A binder for the DUF4426 domain-containing protein of Aliikangiella had to cover a surface in which aliphatic and aromatic side chains lay among charged and amide groups. Burying the former is generally rewarding, whereas burying the latter costs hydration unless new polar partners are supplied. The starting point was a helical minibinder of 90 residues, and each variant was compared with the reference, the best design up to that point. All structures and binding effects described here were predicted by a model, not measured experimentally.

Target sequence: MIGFNSKLFHLSQYSRRFLLIITSIIAAFSFTTSANEHTVGDVTVNYNALSAAMIPAEVASQYGITRSGRTGIVNIAVSKSGEPVIANIFGHGKNLAGQLKELAFKEIKEEKAIYYIATFTFRDGEKLIFDLQVQAEKKGILIPVKFKQQLYTQ

Starting binder sequence: SEEEVMELGKEILDPKQLKDLKKAMKNPQFAKIFTALYKAAKKGKGPFKVGMMAAQLLQYAMEELQAGNPLADVKDLQKIVDKELKALSQ

The predicted pose of the binder on its target:
């Protein structure tokens, strides 16, 4: 099988997971091909979801994030021409049974970076589908962003 | 420092996850990367960005160790993390 740098969609479990970790860390730079990145024109949307329990306690406290083993977090960053921008983010998550996860995005500004987070509750092993609409600079087109994530309780 | 990270992990992880973190911390490259990210998050230099990076790395390690996989290939990740942390320092 081909290593992590050859194909994003056909990799073994090792290679796929390794690429996801690298991609997520690189997405803070917005400079490489990413499985958690969607670009339309000059607008790039970086997205991920993880268990909030994995966030360091002081970071969660500083930003008002509830850190429980059944709390998940969606993190969105939007850039235009390589610069962080504010945005409107609409949409929801759902599980395979169609149960909705309401997402209320909160803006976090840190240095020059701008992030949007929303929390939700989940059950161990739940597979989640996120269906979002992102509007850079709170005007213009709505960019659809759809992704899946399976989460495990902590 | 490894001991400090493990002690803090007790506040958020169940016993099985702590065992997996202890295994992951035995990998020298993982231990360097994770400790650096965790300390940077505590110091408040870009704490959200660094905290999310640390959380994602921990989630990766837990999933790999639960699947019985070793954490053999994280050296390229260290370069990326070091670059990020350098960019955050004044």
């Amino acid at each position: 099988m081909i290593g992590f740098n050859s194909k994003l969609f056909h990799l073994s479990q090792y290679s796929r997971r390794f690429l996801l970790i690298i991609t997520s860390i690189i997405a803070a730079f917005s400079f490489t091909t990413s499985a958690n990145e969607h670009t339309v024109g000059d607008v790039t949307v970086n997205y991920n979801a993880l268990s909030a329990a994995m966030i360091p306690a002081e970071v969660a406290s500083q930003y008002g994030i509830t850190r429980s083993g059944r709390t998940g977090i969606v993190n969105i960053a939007v850039s235009k021409s390589g610069e962080p921008v504010i945005a409107n983010i609409f949409g929801h998550g759902k599980n395979l049974a169609g149960q909705l996860k309401e997402l209320a995005f909160k803006e976090i500004k840190e240095e020059k970076a701008i992030y949007y987070i929303a929390t939700f509750t989940f059950r161990d092993g739940e597979k989640l589908i996120f269906d979002l609409q992102v509007q850079a600079e709170k005007k213009g087109i709505l960019i659809p962003v759809k992704f899946k994530q399976q989460l495990y309780t902590q | 420092s490894e001991e400090e990270v493990m002690e803090l992990g007790k506040e958020i992880l169940d016993p099985k996850q702590l065992k997996d973190l202890k295994k992951a911390m035995k990998n020298p490259q993982f231990a360097k990367i994770f400790t650096a990210l965790y300390k940077a998050a505590k110091k408040g230099k870009g704490p959200f960005k660094v905290g999310m990076m640390a959380a994602q790395l921990l989630q990766y390690a837990m999933e790999e160790l639960q699947a019985g996989n070793p954490l053999a290939d994280v050296k390229d990740l260290q370069k990326i993390v070091d670059k990020e942390l350098k960019a955050l320092s004044q």

## Variant 1

The binder received p.Met6Glu, p.Glu11Lys and p.Ala54Ile. Of the original residues, only Glu11 reached the target, grazing its Arg67. The combination was computed to be strongly favorable and became the reference. In a shifted pose, Ile54 met target Pro56 and the binder's Gly46 backbone hydrogen-bonded to target Glu111, while Glu6 and Lys11 stayed clear. Added nonpolar burial plausibly helped, although no substitution was isolated.

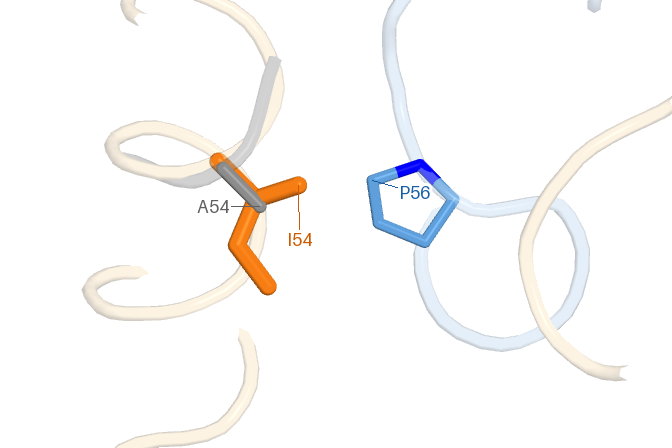
Substitution p.Ala54Ile beside target Pro56, with the old side chain in gray, the new one in orange and target residues in blue. Throughout, dashed lines are the polar contacts of just the one model drawn; the text counts only contacts that most of the models share.

## Variant 2

Next came p.Asp20Ser, p.Leu58Ile and p.Leu77Asn, where only Leu58 had touched the target, lightly, at Met54. The result was computed to be strongly unfavorable. Ile58 lay against target Met54 and Asn77 against target Phe18 and Leu19, while binder Gln17 lost its hydrogen bonds. An amide among nonpolar groups may have been costly.

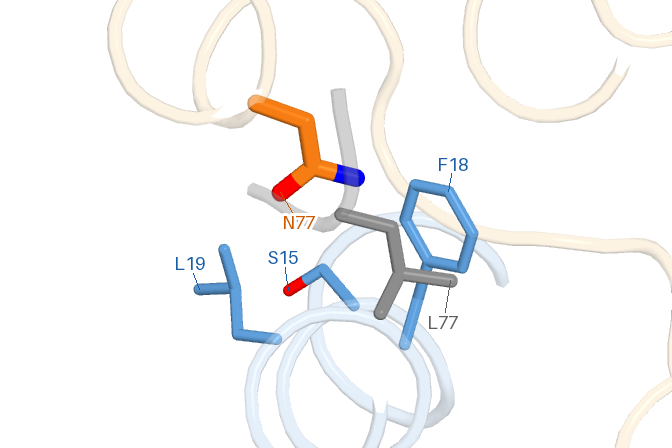
Substitution p.Leu77Asn near target Ser15, Phe18 and Leu19, with the old binder laid onto the new pose.

## Variant 3

This variant combined p.Gln56Ala, p.Asp73Met and p.Asp76Val. Gln56 had brushed target Asn48 and Leu50; neither aspartate had a lasting partner. The set was computed to be highly unfavorable, and the binder could not be placed reliably. Such sparse original contacts did not explain the loss.

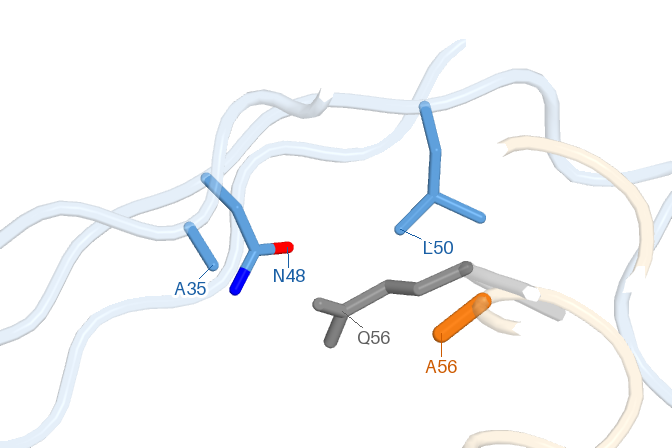
Substitution p.Gln56Ala near target Ala35, Asn48 and Leu50, with the variant laid onto the earlier pose.

## Variant 4

In helix 4, p.Met62His replaced a residue resting on target Met54, and p.Leu65Arg one outside the interface. The pair was computed to be unfavorable. His62 contacted target Met54 and Tyr152, Arg65 found no partner, and the repositioned binder gained hydrogen bonds elsewhere. The contacts offered no evident cause.

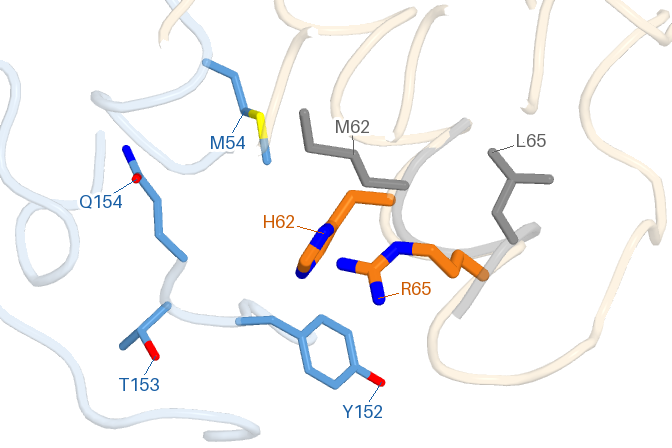
Substitutions p.Met62His and p.Leu65Arg with target Met54, Tyr152, Thr153 and Gln154.

## Variant 5

Here p.Met62His was paired with p.Leu8Tyr. Met62 had rested on target Met54, whereas Leu8 had no stable contact. Computed to be favorable, this variant became the reference. Tyr8 hydrogen-bonded to target Glu58, and His62 kept the Met54 contact while hydrogen-bonding to target Gln154. These bonds apparently outweighed those lost by binder Gln17. Since His62 also appeared in variant 4, the difference probably lay in adding Tyr8 or retaining Leu65.

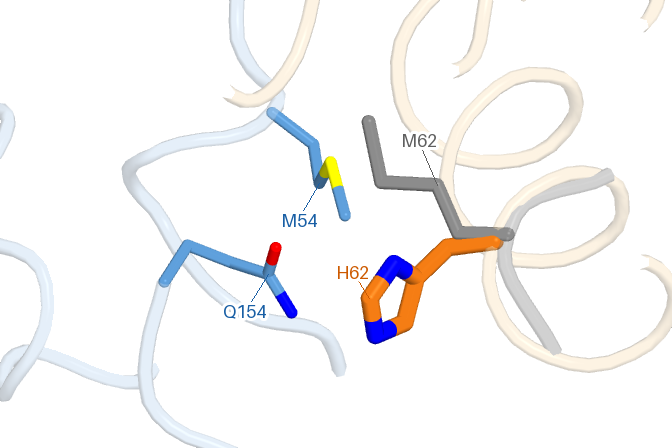
Substitution p.Met62His with target Met54 and Gln154, the old binder laid onto the new pose.

## Variant 6

The substitutions were p.Ile12Val, p.Lys49Glu and p.Glu63Asp. Ile12 had covered target Pro56 and bonded backbone to backbone with target Ala57, the Lys49 backbone had bonded to target Glu110, and Glu63 had skimmed target Gln149, Gln150 and Tyr152. Their joint effect was computed to be unfavorable. Val12 preserved its predecessor's contacts and Asp63 withdrew. Glu49 hydrogen-bonded to target Tyr115 but sat close to target Glu110, suggesting charge repulsion.

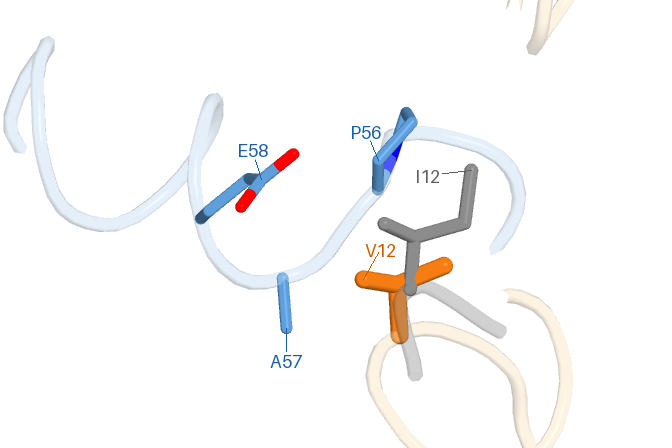
Substitution p.Ile12Val with target Pro56, Ala57 and Glu58.

## Variant 7

With p.Lys45Ala, p.Met52Ile and p.Ile80Thr, the affected contacts were those of Lys45 with target Glu111, Met52 with target Leu50, Ile55 and Asn75, and Ile80 with target Gly3 and Phe4. The variant was computed to be unfavorable. Ala45 scarcely reached its partner, Ile52 retained only target Ile55, and Thr80 disengaged. Shorter side chains probably left the interface underfilled.

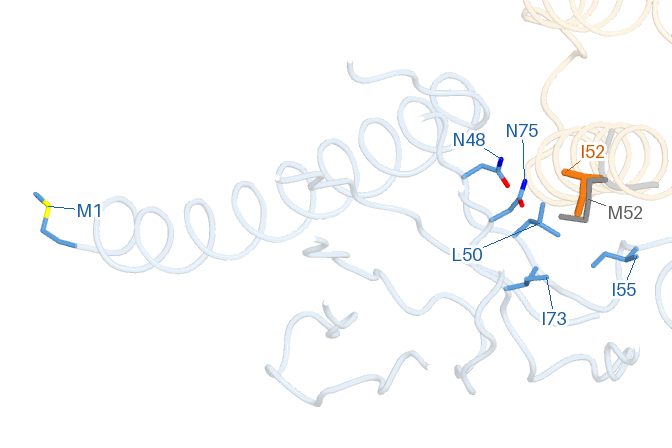
Substitution p.Met52Ile with target Leu50, Ile55, Ile73 and Asn75 among the residues drawn.

## Variant 8

Substitution p.Phe48Ser accompanied p.Ile80Val. Phe48 had nestled among target Tyr63, Asn75, Ile108, Tyr115 and Ile117, and Ile80 had lain against target Gly3 and Phe4. A large unfavorable effect was computed, with no dependable binding geometry. Serine presumably left the largely hydrophobic pocket empty.

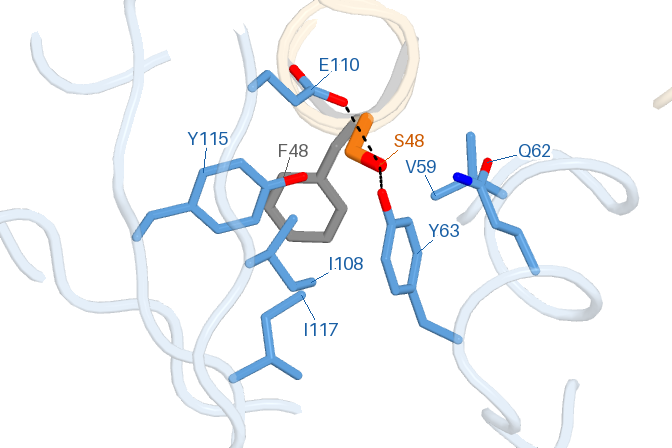
Substitution p.Phe48Ser with target Tyr63, Ile108, Tyr115 and Ile117 among the residues drawn.

## Variant 9

In p.Lys45Asp and p.Leu58Pro, the original residues had contacted target Glu111 and Met54, respectively. The outcome was computed to be markedly unfavorable. Asp45 disengaged, Pro58 still met target Met54, and binder Asp14 lost its salt bridge to target Arg67. Proline may have distorted helix 4, and aspartate would be a poor neighbor for a glutamate.

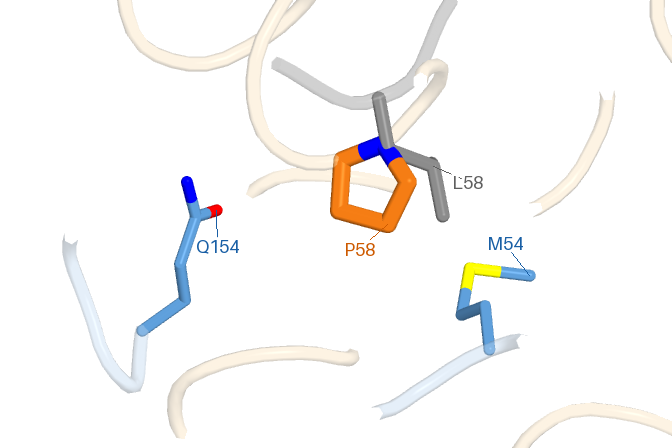
Substitution p.Leu58Pro with target Met54 and Gln154, the old binder laid onto the new pose.

## Variant 10

This design carried p.Met53Trp, p.Gln56His and p.Ile80Arg. Met53 had grazed target Met1, Gln56 had contacted target Ile2, and Ile80 target Gly3 and Phe4. It was computed to be unfavorable. Trp53 stayed clear, His56 hydrogen-bonded to target Asn48, and Arg80 to target Asn46 and the Ala35 backbone. These bonds seemingly failed to repay the lost nonpolar contacts and the broken salt bridge of binder Asp14.

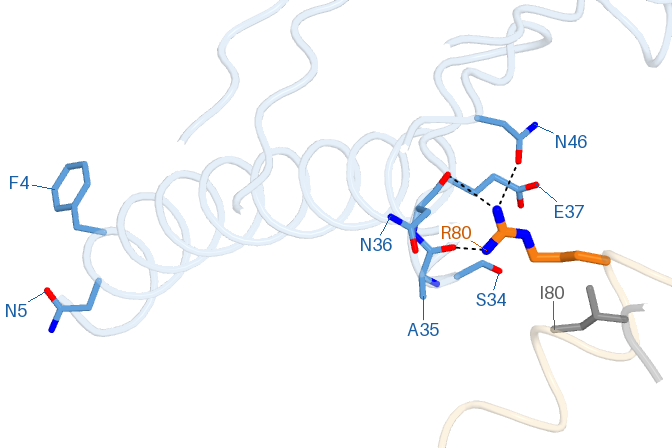
Substitution p.Ile80Arg with target Phe4, Ala35 and Asn46 among the residues drawn.

## Variant 11

The substitutions p.Ile12Leu, p.Leu13Met and p.Leu77Glu altered residues that had engaged, in turn, target Pro56 and Ala57, Met54 and Arg67 (faintly), and Phe4. Together they were computed to be unfavorable. Leu12 kept target Pro56 but moved its backbone bond to target Arg67, which Met13 only brushed. Glu77 left target Phe4, and binder Asp14 lost its salt bridge. Either loss could have contributed.

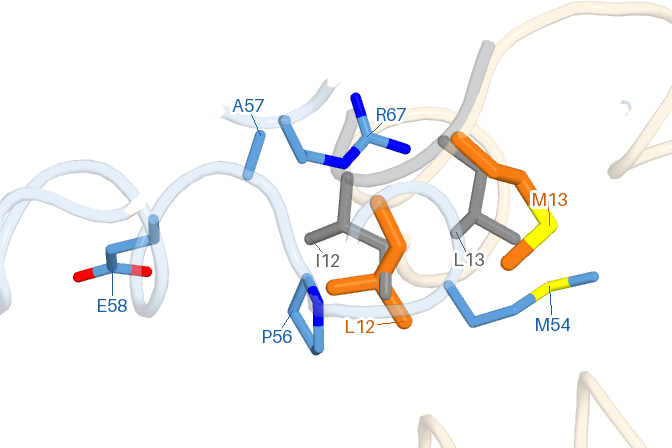
Substitutions p.Ile12Leu and p.Leu13Met with target Met54, Pro56, Ala57, Glu58 and Arg67.

## Variant 12

Alongside p.Leu57Trp and p.Leu88Glu, p.His62Met restored a starting residue. His62 had engaged target Met54 and Gln154, Leu88 had skimmed target Glu111, and Leu57 had no partner. The change was computed to be strongly unfavorable. Met62 only grazed target Met54, and Trp57 and Glu88 made no lasting contact. Losing the histidine's hydrogen bond may have mattered, but contacts also disappeared at binder Ile12, Lys16 and Lys45.

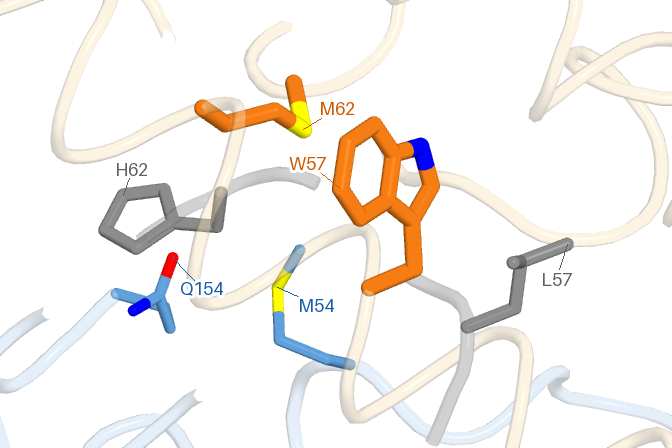
Substitutions p.His62Met and p.Leu57Trp with target Met54 and Gln154.

## Variant 13

Substitution p.Leu58Trp enlarged a residue adjoining target Met54, and p.Glu84Gln neutralized one that had just reached target Met1. The pair was computed to be highly unfavorable. Trp58 kept its partner and Gln84 had none, but binder Ile12, Asp14 and Lys16 lost interactions. The bulky indole may have displaced the binder.

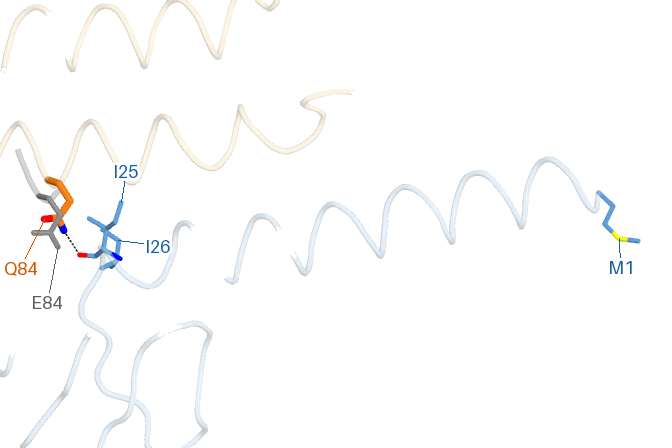
Substitution p.Glu84Gln with target Met1, Ile25 and Ile26.

## Variant 14

Here p.Gly46His joined p.Phe48Asn. The Gly46 backbone had bonded to target Glu111, while Phe48 had filled its pocket and bonded through its backbone to target Glu110. The effect was computed to be severely unfavorable, and no trustworthy complex emerged. Asparagine probably could not replace the ring, and the loop may have needed glycine's flexibility.

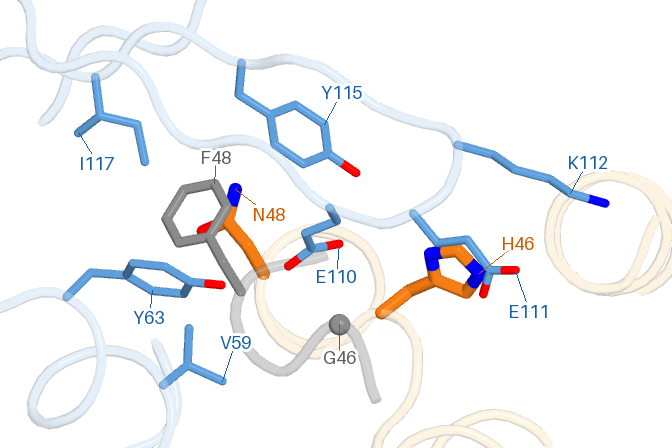
Substitutions p.Phe48Asn and p.Gly46His with target Tyr63, Glu110, Glu111 and Tyr115 among the residues drawn.

## Variant 15

The substitutions p.Met53Ile, p.Glu63Asp and p.Leu88Tyr concerned residues in marginal contact with, respectively, target Met1, the stretch around target Gln150, and target Glu111. The variant was computed to be essentially neutral, and the reference stood. Ile53 met target Phe29, while Asp63 and Tyr88 remained peripheral, suggesting tolerant positions.

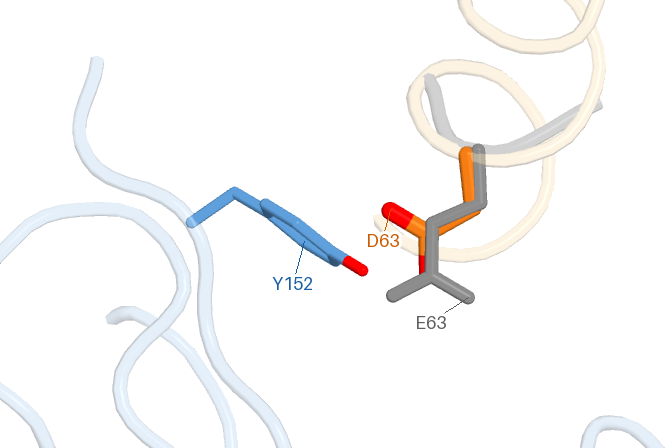
Substitution p.Glu63Asp near target Tyr152, with the old binder laid onto the new pose.

## Variant 16

This variant introduced p.Asp14Gln, p.Phe48Tyr and p.Asp73Trp. Asp14 had formed the salt bridge to target Arg67, Phe48 had occupied the pocket, and Asp73 had brushed target Lys7. The net effect was computed to be unfavorable. Tyr48 stayed in the pocket, hydrogen-bonding to target Asn75 but losing target Ile117. Gln14 bonded to the target backbone, and Trp73 had no partner. Burying a hydroxyl or surrendering the ion pair could have been responsible.

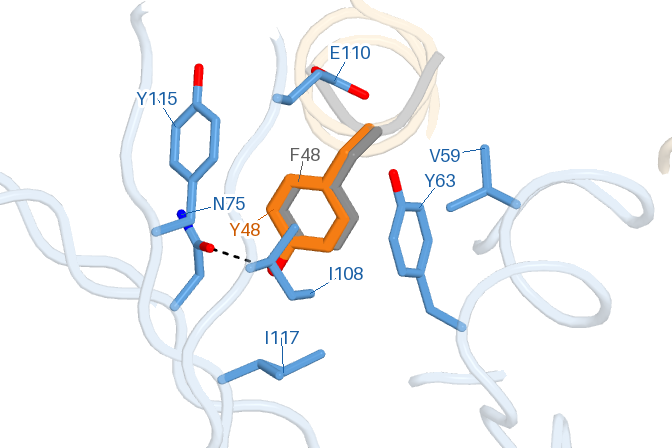
Substitution p.Phe48Tyr with target Tyr63, Asn75, Ile108, Tyr115 and Ile117 among the residues drawn.

## Variant 17

Among p.Ile54Val, p.Glu64Gln and p.Asn69Gln, only the first altered a contacting residue, which had lain against target Pro56. The set was computed to make no appreciable difference and was not adopted. Val54 kept that contact and both glutamines remained outside the interface, so a smaller branched side chain apparently sufficed.

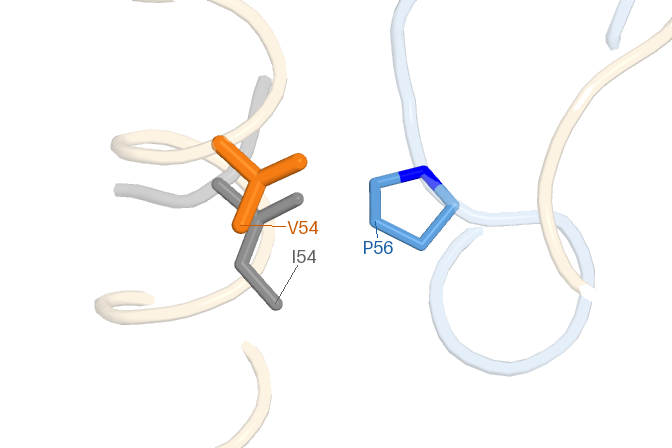
Substitution p.Ile54Val beside target Pro56.

## Variant 18

The binder received p.Tyr8Asn, p.Gln59Trp and p.Gln90Tyr. Tyr8 had hydrogen-bonded to target Glu58, Gln59 had contacted target Leu50 and bonded to the target Ser51 backbone, and Gln90 had been free. The combination was computed to be strongly unfavorable. Asn8 and Tyr90 had no partners, while Trp59 lay against target Met54 and Gln154, and binder Leu58 and His62 left that methionine. Lost hydrogen bonds and crowding were both plausible causes.

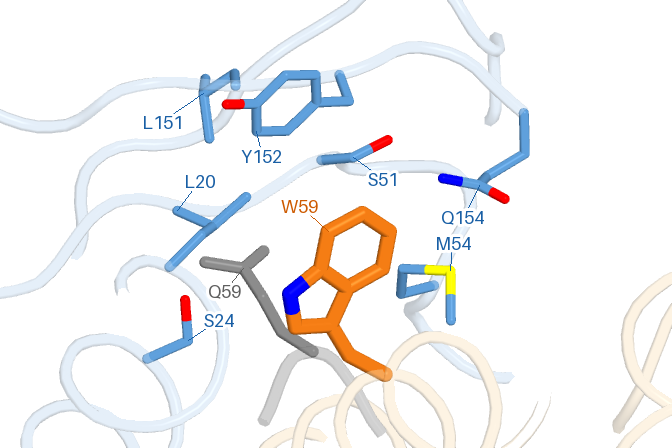
Substitution p.Gln59Trp with target Ser51, Met54 and Gln154 among the residues drawn.

## The resulting interface

Variant 5 was the best design overall, carrying p.Met6Glu, p.Leu8Tyr, p.Glu11Lys, p.Ala54Ile and p.Met62His. It was computed to be far more favorable than the start, with a confidently predicted interface.

Final binder sequence: SEEEVEEYGKKILDPKQLKDLKKAMKNPQFAKIFTALYKAAKKGKGPFKVGMMIAQLLQYAHEELQAGNPLADVKDLQKIVDKELKALSQ

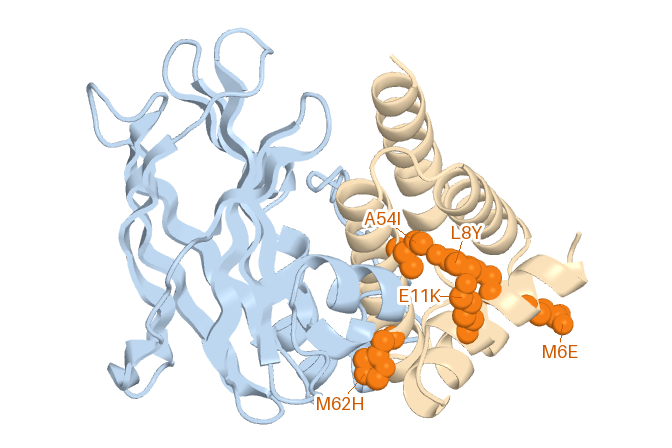
The final complex, with the target in pale blue, the binder in pale orange and side chains differing from the start as orange spheres.

Because substitutions were always combined, individual preferences remained inferences. The predictions favored an interface centered on binder helix 4, with phenylalanine at position 48 in the pocket lined by target Tyr63, Ile108, Tyr115 and Ile117. They also favored methionine at 52 against target Leu50 and Ile55, isoleucine or valine at 54 against target Pro56, and leucine at 58 against target Met54. Outside that helix, binder Ile12 covered target Pro56, and binder Leu77 and Ile80 covered target Phe4.

Around this core, the favored polar pairings joined binder Tyr8 to target Glu58, Asp14 to target Arg67, Gln59 to the target Ser51 backbone and His62 to target Gln154. The binder's Gly46, Phe48 and Lys49 backbones engaged target Glu110 and Glu111. The predictions argued against small polar residues at binder position 48, acids at 45 or 49, polar replacements at 77 or 80, and proline, branching near the backbone or added bulk at 58 and its neighbor 59, wherever these were tried.